User: The target is a MarR family transcriptional regulator from Bacillales: MSKKIDKETYESLAEFRYQLKKFLHFSDSEARNVGVTPQQHQLLLAIKGFPGRDWATPRELAERLFITHNACVGLIDRCSQLGLVTRTSNPEDGRSVFIHLTVQGEEILQRLSEIHLEEITRIGFMGEKLAGSVHQEEEVILSKSNEK

The starting antibody Fv, numbered sequentially along each chain: VH: DVQLQESGPSLVKPSQTLSLTCSVTGDSYRGKQVSWIRKFPGNRLEYMGYVFGDGETRYNPSLKSRISITRDTSKNQYYLDLNSVTTEDTATYYCANWFLDYWGQGTLVTVSA VL: DIVLTQSPATLSVTPGNSVSLSCRASQSVNDALHWYQQKSHESPRLLIKAATYRMSGIPSRFSGSGSGTDFTLSINSVETEDFGMYFCQQSNEWPLTFGGGTKLEIK

Folding the sequences together gives this model.
Amino acid sequence: MSKKIDKETYESLAEFRYQLKKFLHFSDSEARNVGVTPQQHQLLLAIKGFPGRDWATPRELAERLFITHNACVGLIDRCSQLGLVTRTSNPEDGRSVFIHLTVQGEEILQRLSEIHLEEITRIGFMGEKLAGSVHQEEEVILSKSNEK
Amino acid sequence: DVQLQESGPSLVKPSQTLSLTCSVTGDSYRGKQVSWIRKFPGNRLEYMGYVFGDGETRYNPSLKSRISITRDTSKNQYYLDLNSVTTEDTATYYCANWFLDYWGQGTLVTVSA
Amino acid sequence: DIVLTQSPATLSVTPGNSVSLSCRASQSVNDALHWYQQKSHESPRLLIKAATYRMSGIPSRFSGSGSGTDFTLSINSVETEDFGMYFCQQSNEWPLTFGGGTKLEIK
């Protein structure tokens, strides 16, 4: 027999989705406040936050962002025309490229990341682990921006 | 559309502070960060620095000790202060959006005794 | 600082002819190289972003090419409205820097 879902479980599931939606709405608003779309913000973050390096290929970015390769190339093109990313040729495969942030791309991402980290910490969305990591190293000195 | 316009004195004496205002209209996401650029006699352009929407700044190292860029968000105005000027600071000063696709008309500032 | 060297300093051309303007960087700037036009008594106008992307409203006779250290702005069939100064600018490293400019003038 399948277990019956009780009211309290429905309330918890609904609350989780509401909190997630609230955070995404905040994130969308903050990206637009600095002149980028939410998708452009997520591309910059996927590049800088790519595991083990500060660059990625269009194929890798498409996978991380859950979009098609063609959609990702279009997104990269739009970020490039804003001056936020650059391309270099892959020396091992001249048909592929590595996508890097420019200094302007890093600056936008830095500002958005500080704001998002403050909001995550304020609402407790991911718990104390992320906030603790930010406070423990040289990043503690930078945490003055998180006290706003 | 974003529109930017510089204002301030056209003549400054050596050792004084050059102070300019950039007024921004056309509220958009792209108009919330402002850059200052100057063009010297002889057509050399120099990127001076910027202020971001949260008040954070970054300055060209060649100007770091003399330059201050600030803003007043309630007035949509951005300010450039350049301390201890010399005749070598004579230039046309531009403000632009951070993406550098919208520029003000520029204002010529002459530094002379 | 990354130095951008533009050549020639002055380029005289008869309208209808095609020209190429060069920008060379002291180190790689990848494709973070941008081109501006500035006519007398006007503000700079962004023509080409990221080496090859022509901005909206820029005539198709303008095109950009290159990557790394060597970049070219090409103007196919120059028109009288094209005369003025042309600058390249890099945004790969801080501080942002401009080239010394090429003056395009009527022959």

Advisor: All structures and outcomes here come from a prediction model, and real binding may differ.

User: What happens with VH K32I and Q33F plus VL N92D and L96Y?

Advisor: In CDR-H1, Lys32 hydrogen-bonds to target Asn33 and Gln33 rests against target Val34. In CDR-L3, Asn92 grazes target Thr86 and Val103, and Leu96 grazes Val103 and Gln104. The candidate is predicted to bind worse and has no reliable pose. Losing CDR-H1's polar groups may contribute.

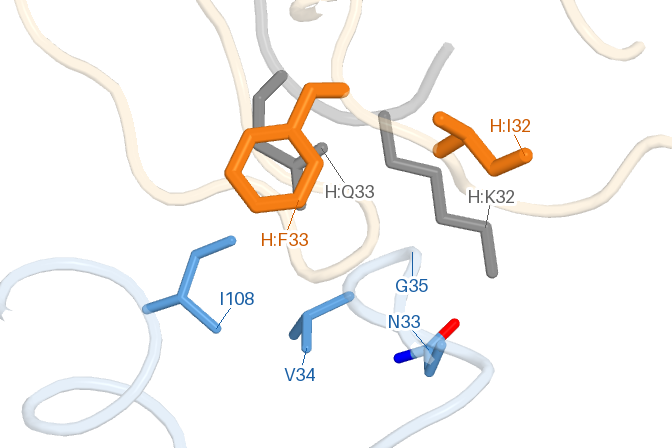
VH Q33F and K32I near target Asn33 and Val34, with old side chains gray, new ones orange and target residues blue. Dashes in these pictures mark polar contacts in a single prediction; the text follows the consensus of the predictions, so the two can differ.

User: And VH F99Y with VL K49G, S91L and L96F?

Advisor: Phe99 in CDR-H3 lies against target Leu82, Leu84 and Ile108, and framework Lys49 against target Gln81. Ser91 and Leu96 skim target Val103 and Gln104. Predicted binding is worse, with no trustworthy placement. A hydroxyl may suit that greasy patch poorly, but any of the four could be responsible.

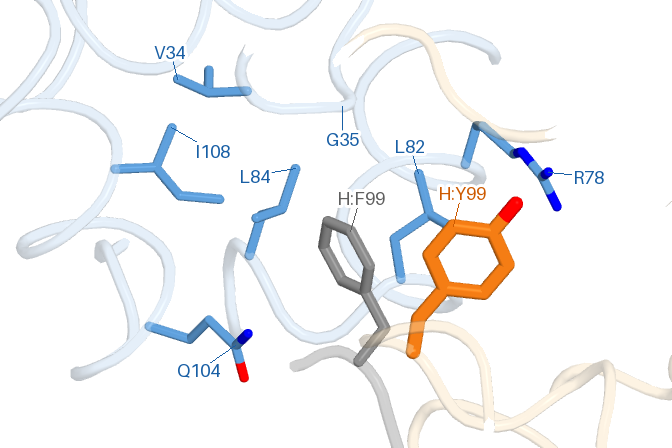
VH F99Y near target Leu82, Leu84 and Ile108.

User: What about VH E56Y alone?

Advisor: Glu56 in CDR-H2 leans on target Arg111, in a helix. This candidate is predicted to bind far better and becomes the incumbent. Tyr56 touches the same arginine, and its ring probably offers a broader surface and a cation–π interaction, while VH Asp54 already supplies a salt bridge.

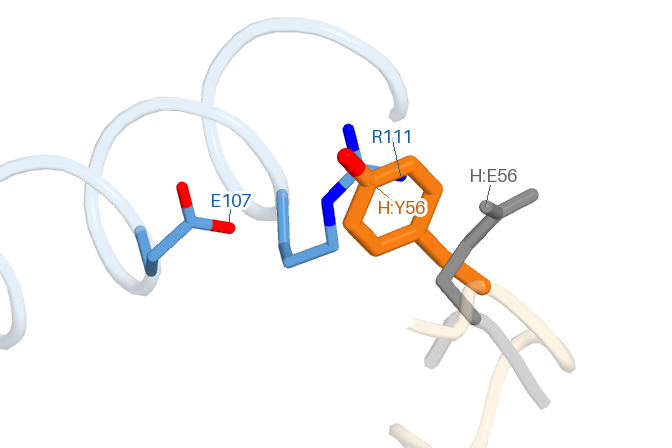
VH E56Y beside target Glu107 and Arg111.

User: Suppose it takes VH Y56D and F99R, plus VL V29T and S91R.

Advisor: Tyr56 covers target Arg111, and Phe99 meets target Gly35, Leu82, Leu84 and Ile108. Val29 in CDR-L1 brushes target Thr86, while Ser91 contacts target Gln104. The model predicts far worse binding and cannot place the antibody confidently. Removing the helpful ring and putting a charge among leucines are both plausible causes.

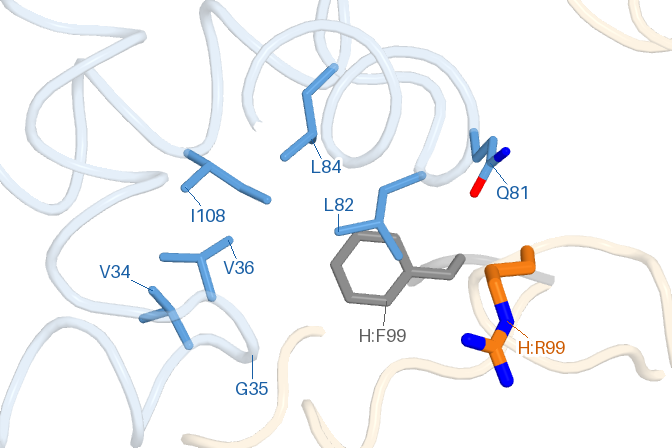
VH F99R near target Leu82, Leu84 and Ile108.

User: How does VH R58K fare with VL N30R, A32V and W94Y?

Advisor: Arg58 in CDR-H2 forms a salt bridge with target Glu107. In CDR-L1, Asn30 hydrogen-bonds to target Thr86, on a strand, and Ala32 grazes Thr86 and Thr102. Trp94 in CDR-L3 just reaches target Val103. Together they are predicted to bind better, making a new incumbent.

Lys58 keeps the salt bridge, Arg30 lies along Thr86 and Thr88, and Val32 fits against Thr86 and Thr102. Tyr94 contacts Val103 and hydrogen-bonds to Glu107. VL Asp31 gains a bond to Thr86, though other CDR-L3 contacts with Val103 and Gln104 disappear. Closer packing and the new bonds may explain the gain, but no mutation can be credited alone.

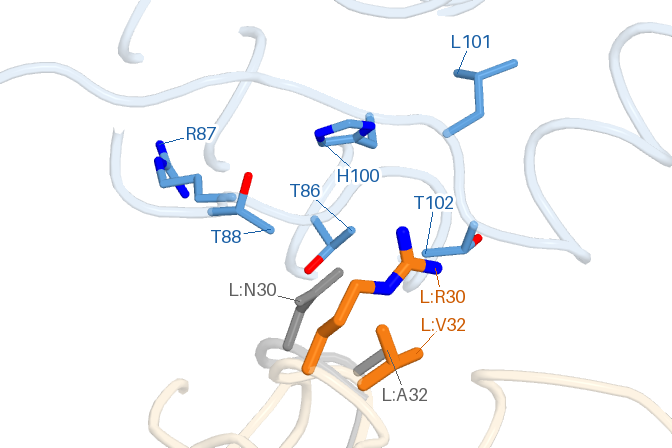
VL N30R and A32V near target Thr86, Thr88 and Thr102.

User: What of VH Y50I and F52L with VL D31L and Y53F?

Advisor: In CDR-H2, Tyr50 hydrogen-bonds to target Glu107, and Phe52 contacts target Val34, Ile108 and Arg111. Asp31 bonds to target Thr86. Tyr53 in CDR-L2 rests on target Ser80 and Gln81 and bonds to Arg87. Far worse binding is predicted, without a dependable pose. Stripping out these hydrogen-bonding groups and shrinking Phe52 probably removes too much at once.

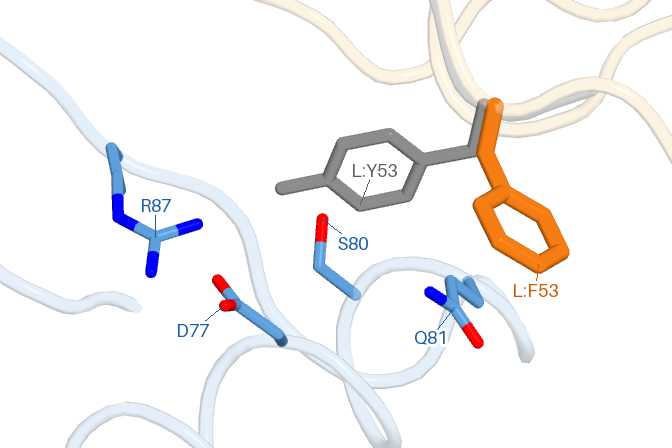
VL Y53F near target Ser80, Gln81 and Arg87.

User: And just VH F52Y?

Advisor: Phe52 sits between target Val34, Ile108 and Arg111. The candidate is predicted to bind far worse. No clear pose emerges, but the added hydroxyl presumably lacks room or a partner in this largely nonpolar spot.

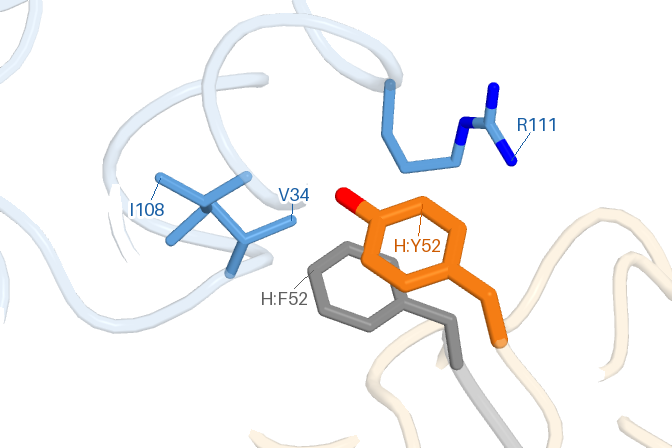
VH F52Y among target Val34, Ile108 and Arg111.

User: What comes of VH Y50F with VL D31F, V32W and Y53S?

Advisor: Tyr50, Asp31 and Tyr53 hydrogen-bond to target Glu107, Thr86 and Arg87 respectively, and Val32 touches target Thr86 and Thr102. Here the prediction is far worse binding.

Phe50 still touches Glu107 without the bond, and Trp32 meets both threonines, but Phe31 and Ser53 find no stable partner. The antibody shifts: VH Tyr29 slides toward target Gly35, Val36 and Thr37, VH Lys32 loses its bond to Asn33, and VH Phe99 leaves Ile108. Extra bulk in CDR-L1 and lost polar anchors may together displace it.

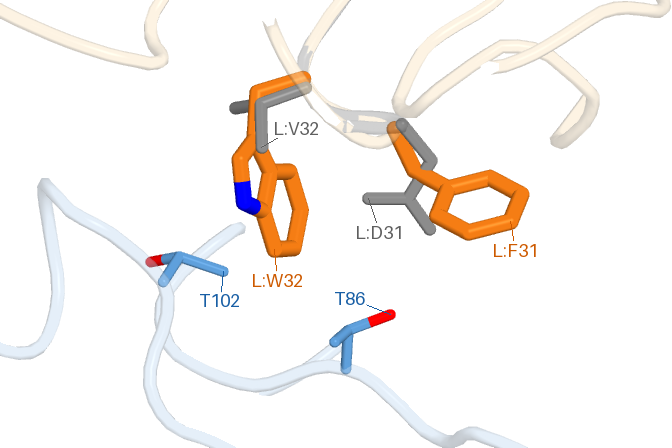
VL V32W and D31F near target Thr86 and Thr102, with the old binder superimposed on the new pose.

User: How about VL Y53R by itself?

Advisor: Tyr53 lies over target Ser80 and Gln81 and bonds to Arg87. With arginine, the antibody is predicted to bind far worse, and its placement is uncertain. The likely costs are losing the ring and bringing a positive charge near Arg87.

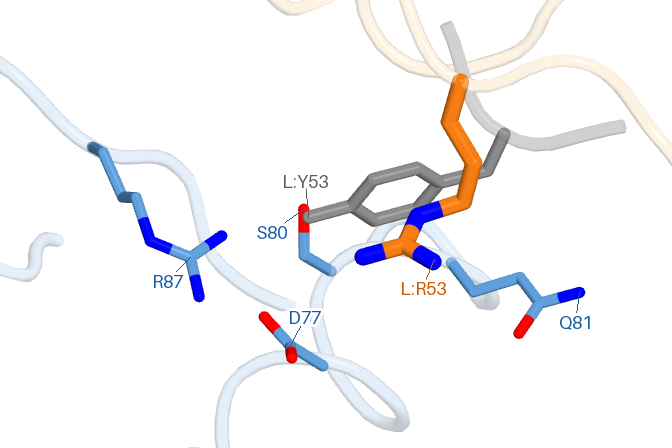
VL Y53R near target Ser80, Gln81 and Arg87.

User: What about VH Y50K with VL R30N and A50N?

Advisor: VH Tyr50 bonds to target Glu107, Arg30 contacts target Thr86 and Thr88, and VL Ala50 in CDR-L2 brushes target Ser80. Binding is predicted to be far worse, and no convincing pose forms. Lysine could in principle pair with Glu107, but may not replace the tyrosine's shape. The VL mutations could equally be at fault.

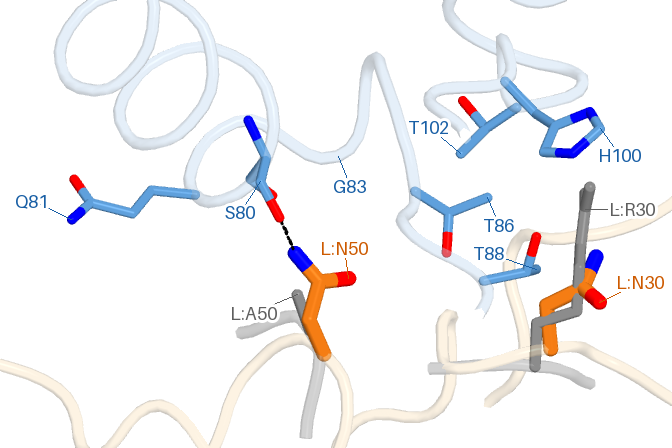
VL R30N and A50N near target Ser80, Thr86 and Thr88.

User: What does VH Q33M do?

Advisor: Gln33 touches target Val34 and hydrogen-bonds to the backbone of target Asn33. The candidate is predicted to bind worse. Met33 keeps Val34 and reaches Ile108 but cannot make that bond, while VH Tyr29 loses Asn33 and VH Phe52 loses Val34. The polar link seems worth more than the added nonpolar contact.

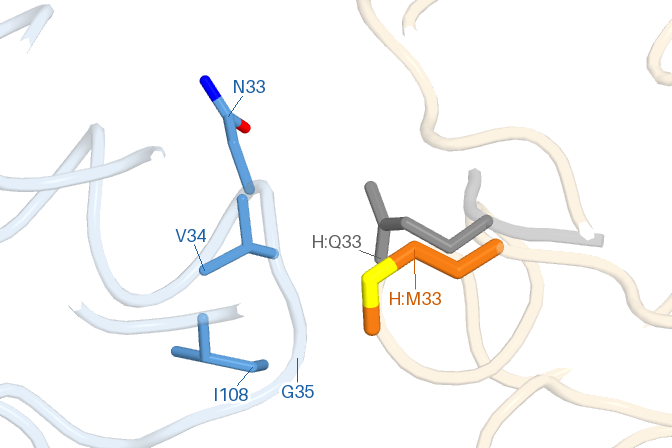
VH Q33M near target Asn33, Val34 and Ile108.

User: And VH Y29D with VL K49R and S91T?

Advisor: Tyr29 in CDR-H1 rests on target Arg32 and Asn33, Lys49 on target Gln81 and Leu82, and Ser91 skims target Thr102, Val103 and Gln104. Better binding is predicted, so this becomes the incumbent.

Asp29 retains only the Arg32 contact. Arg49 keeps its packing and adds a hydrogen bond to Gln81's backbone, and Thr91 both touches and bonds to Gln104, although VL Val32 loses Thr86. The new bonds may drive the gain, but the mutations' shares are unknown.

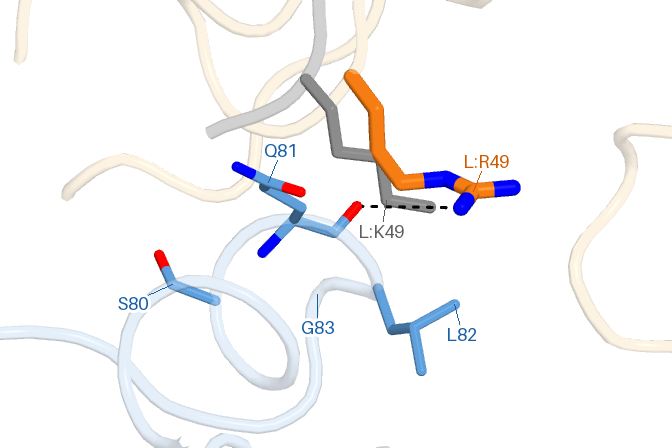
VL K49R beside target Gln81 and Leu82.

User: What happens with VL D31N?

Advisor: Asp31 hydrogen-bonds to target Thr86. Predicted binding is essentially unchanged, and the incumbent stays. Asn31 only grazes Ser80 and Thr86, VL Arg30 loses Thr86, and VL Arg49 loses its bond to Gln81. The contacts do not explain why these losses cost so little.

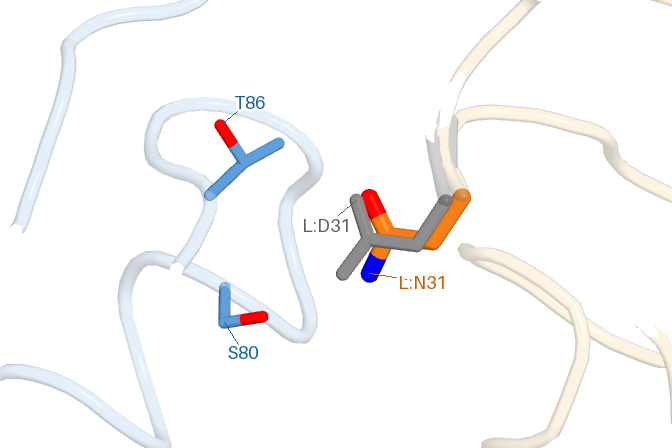
VL D31N near target Ser80 and Thr86.

User: What does VH Q33M do in this incumbent?

Advisor: Gln33 still touches target Val34 and bonds to the Asn33 backbone. Once more, the model predicts worse binding. Met33 contacts only Val34, which supports the idea that the amide's hydrogen bond matters.

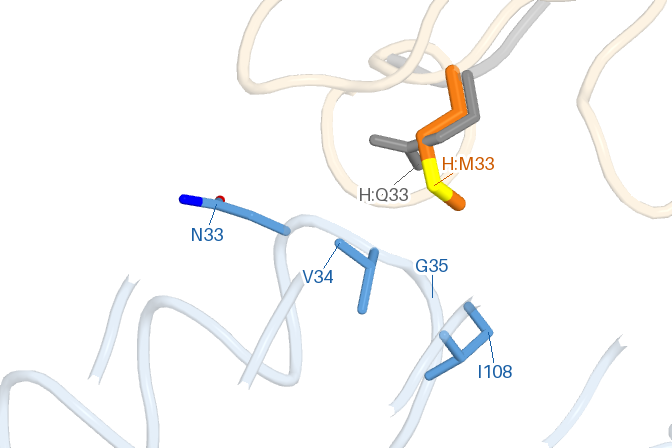
VH Q33M beside target Asn33 and Val34.

User: And VH R30T with VL T91S and N92K?

Advisor: VH Arg30 in CDR-H1 has no lasting target contact, Thr91 touches and bonds to target Gln104, and Asn92 brushes target Val103. This candidate is predicted to bind far worse and lacks a credible pose. Losing threonine's fit against Gln104 may matter, though the other mutations cannot be excluded.

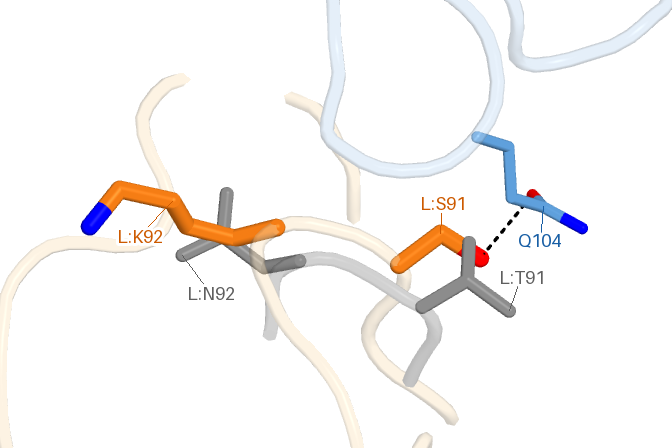
VL T91S and N92K near target Gln104.

User: Which design comes out best, and what does this target want?

Advisor: The best carries VH Y29D, E56Y and R58K with VL N30R, A32V, K49R, S91T and W94Y. It is predicted to bind far better than the start, with a confidently modelled interface: VH: DVQLQESGPSLVKPSQTLSLTCSVTGDSDRGKQVSWIRKFPGNRLEYMGYVFGDGYTKYNPSLKSRISITRDTSKNQYYLDLNSVTTEDTATYYCANWFLDYWGQGTLVTVSA VL: DIVLTQSPATLSVTPGNSVSLSCRASQSVRDVLHWYQQKSHESPRLLIRAATYRMSGIPSRFSGSGSGTDFTLSINSVETEDFGMYFCQQTNEYPLTFGGGTKLEIK

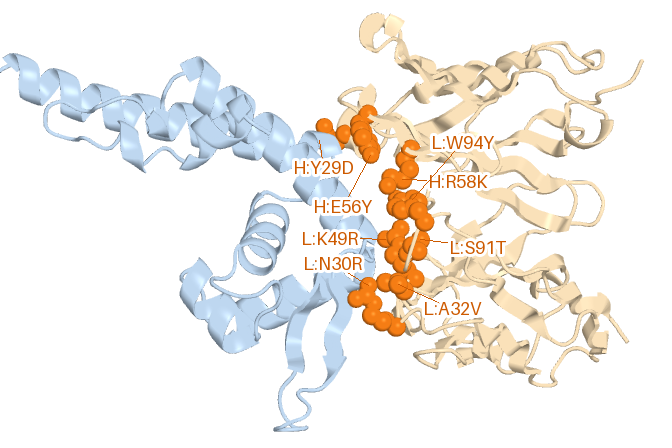
The final complex, with the target pale blue, the binder pale orange and side chains that differ from the start as orange spheres.

The predictions favor an aromatic core of VH Phe52, Trp98 and Phe99 over target Val34, Leu82, Leu84 and Ile108, with VH Tyr56 and Asp54 meeting target Arg111. Single mutations give the clearest support for tyrosine at VH 56 and VL 53, phenylalanine at VH 52 and glutamine at VH 33.

With less certainty, they favor polar partners around that core: VH Tyr50, VH Lys58 and VL Tyr94 for target Glu107, VL Thr91 for Gln104, VL Arg49 for Gln81's backbone and VH Lys32 for Asn33. VL 31 tolerates aspartate or asparagine.

They disfavor a hydroxyl at VH 52, methionine at VH 33 and arginine at VL 53, as well as combinations that replace VH Phe99 or trade several hydrogen-bonding side chains for nonpolar ones.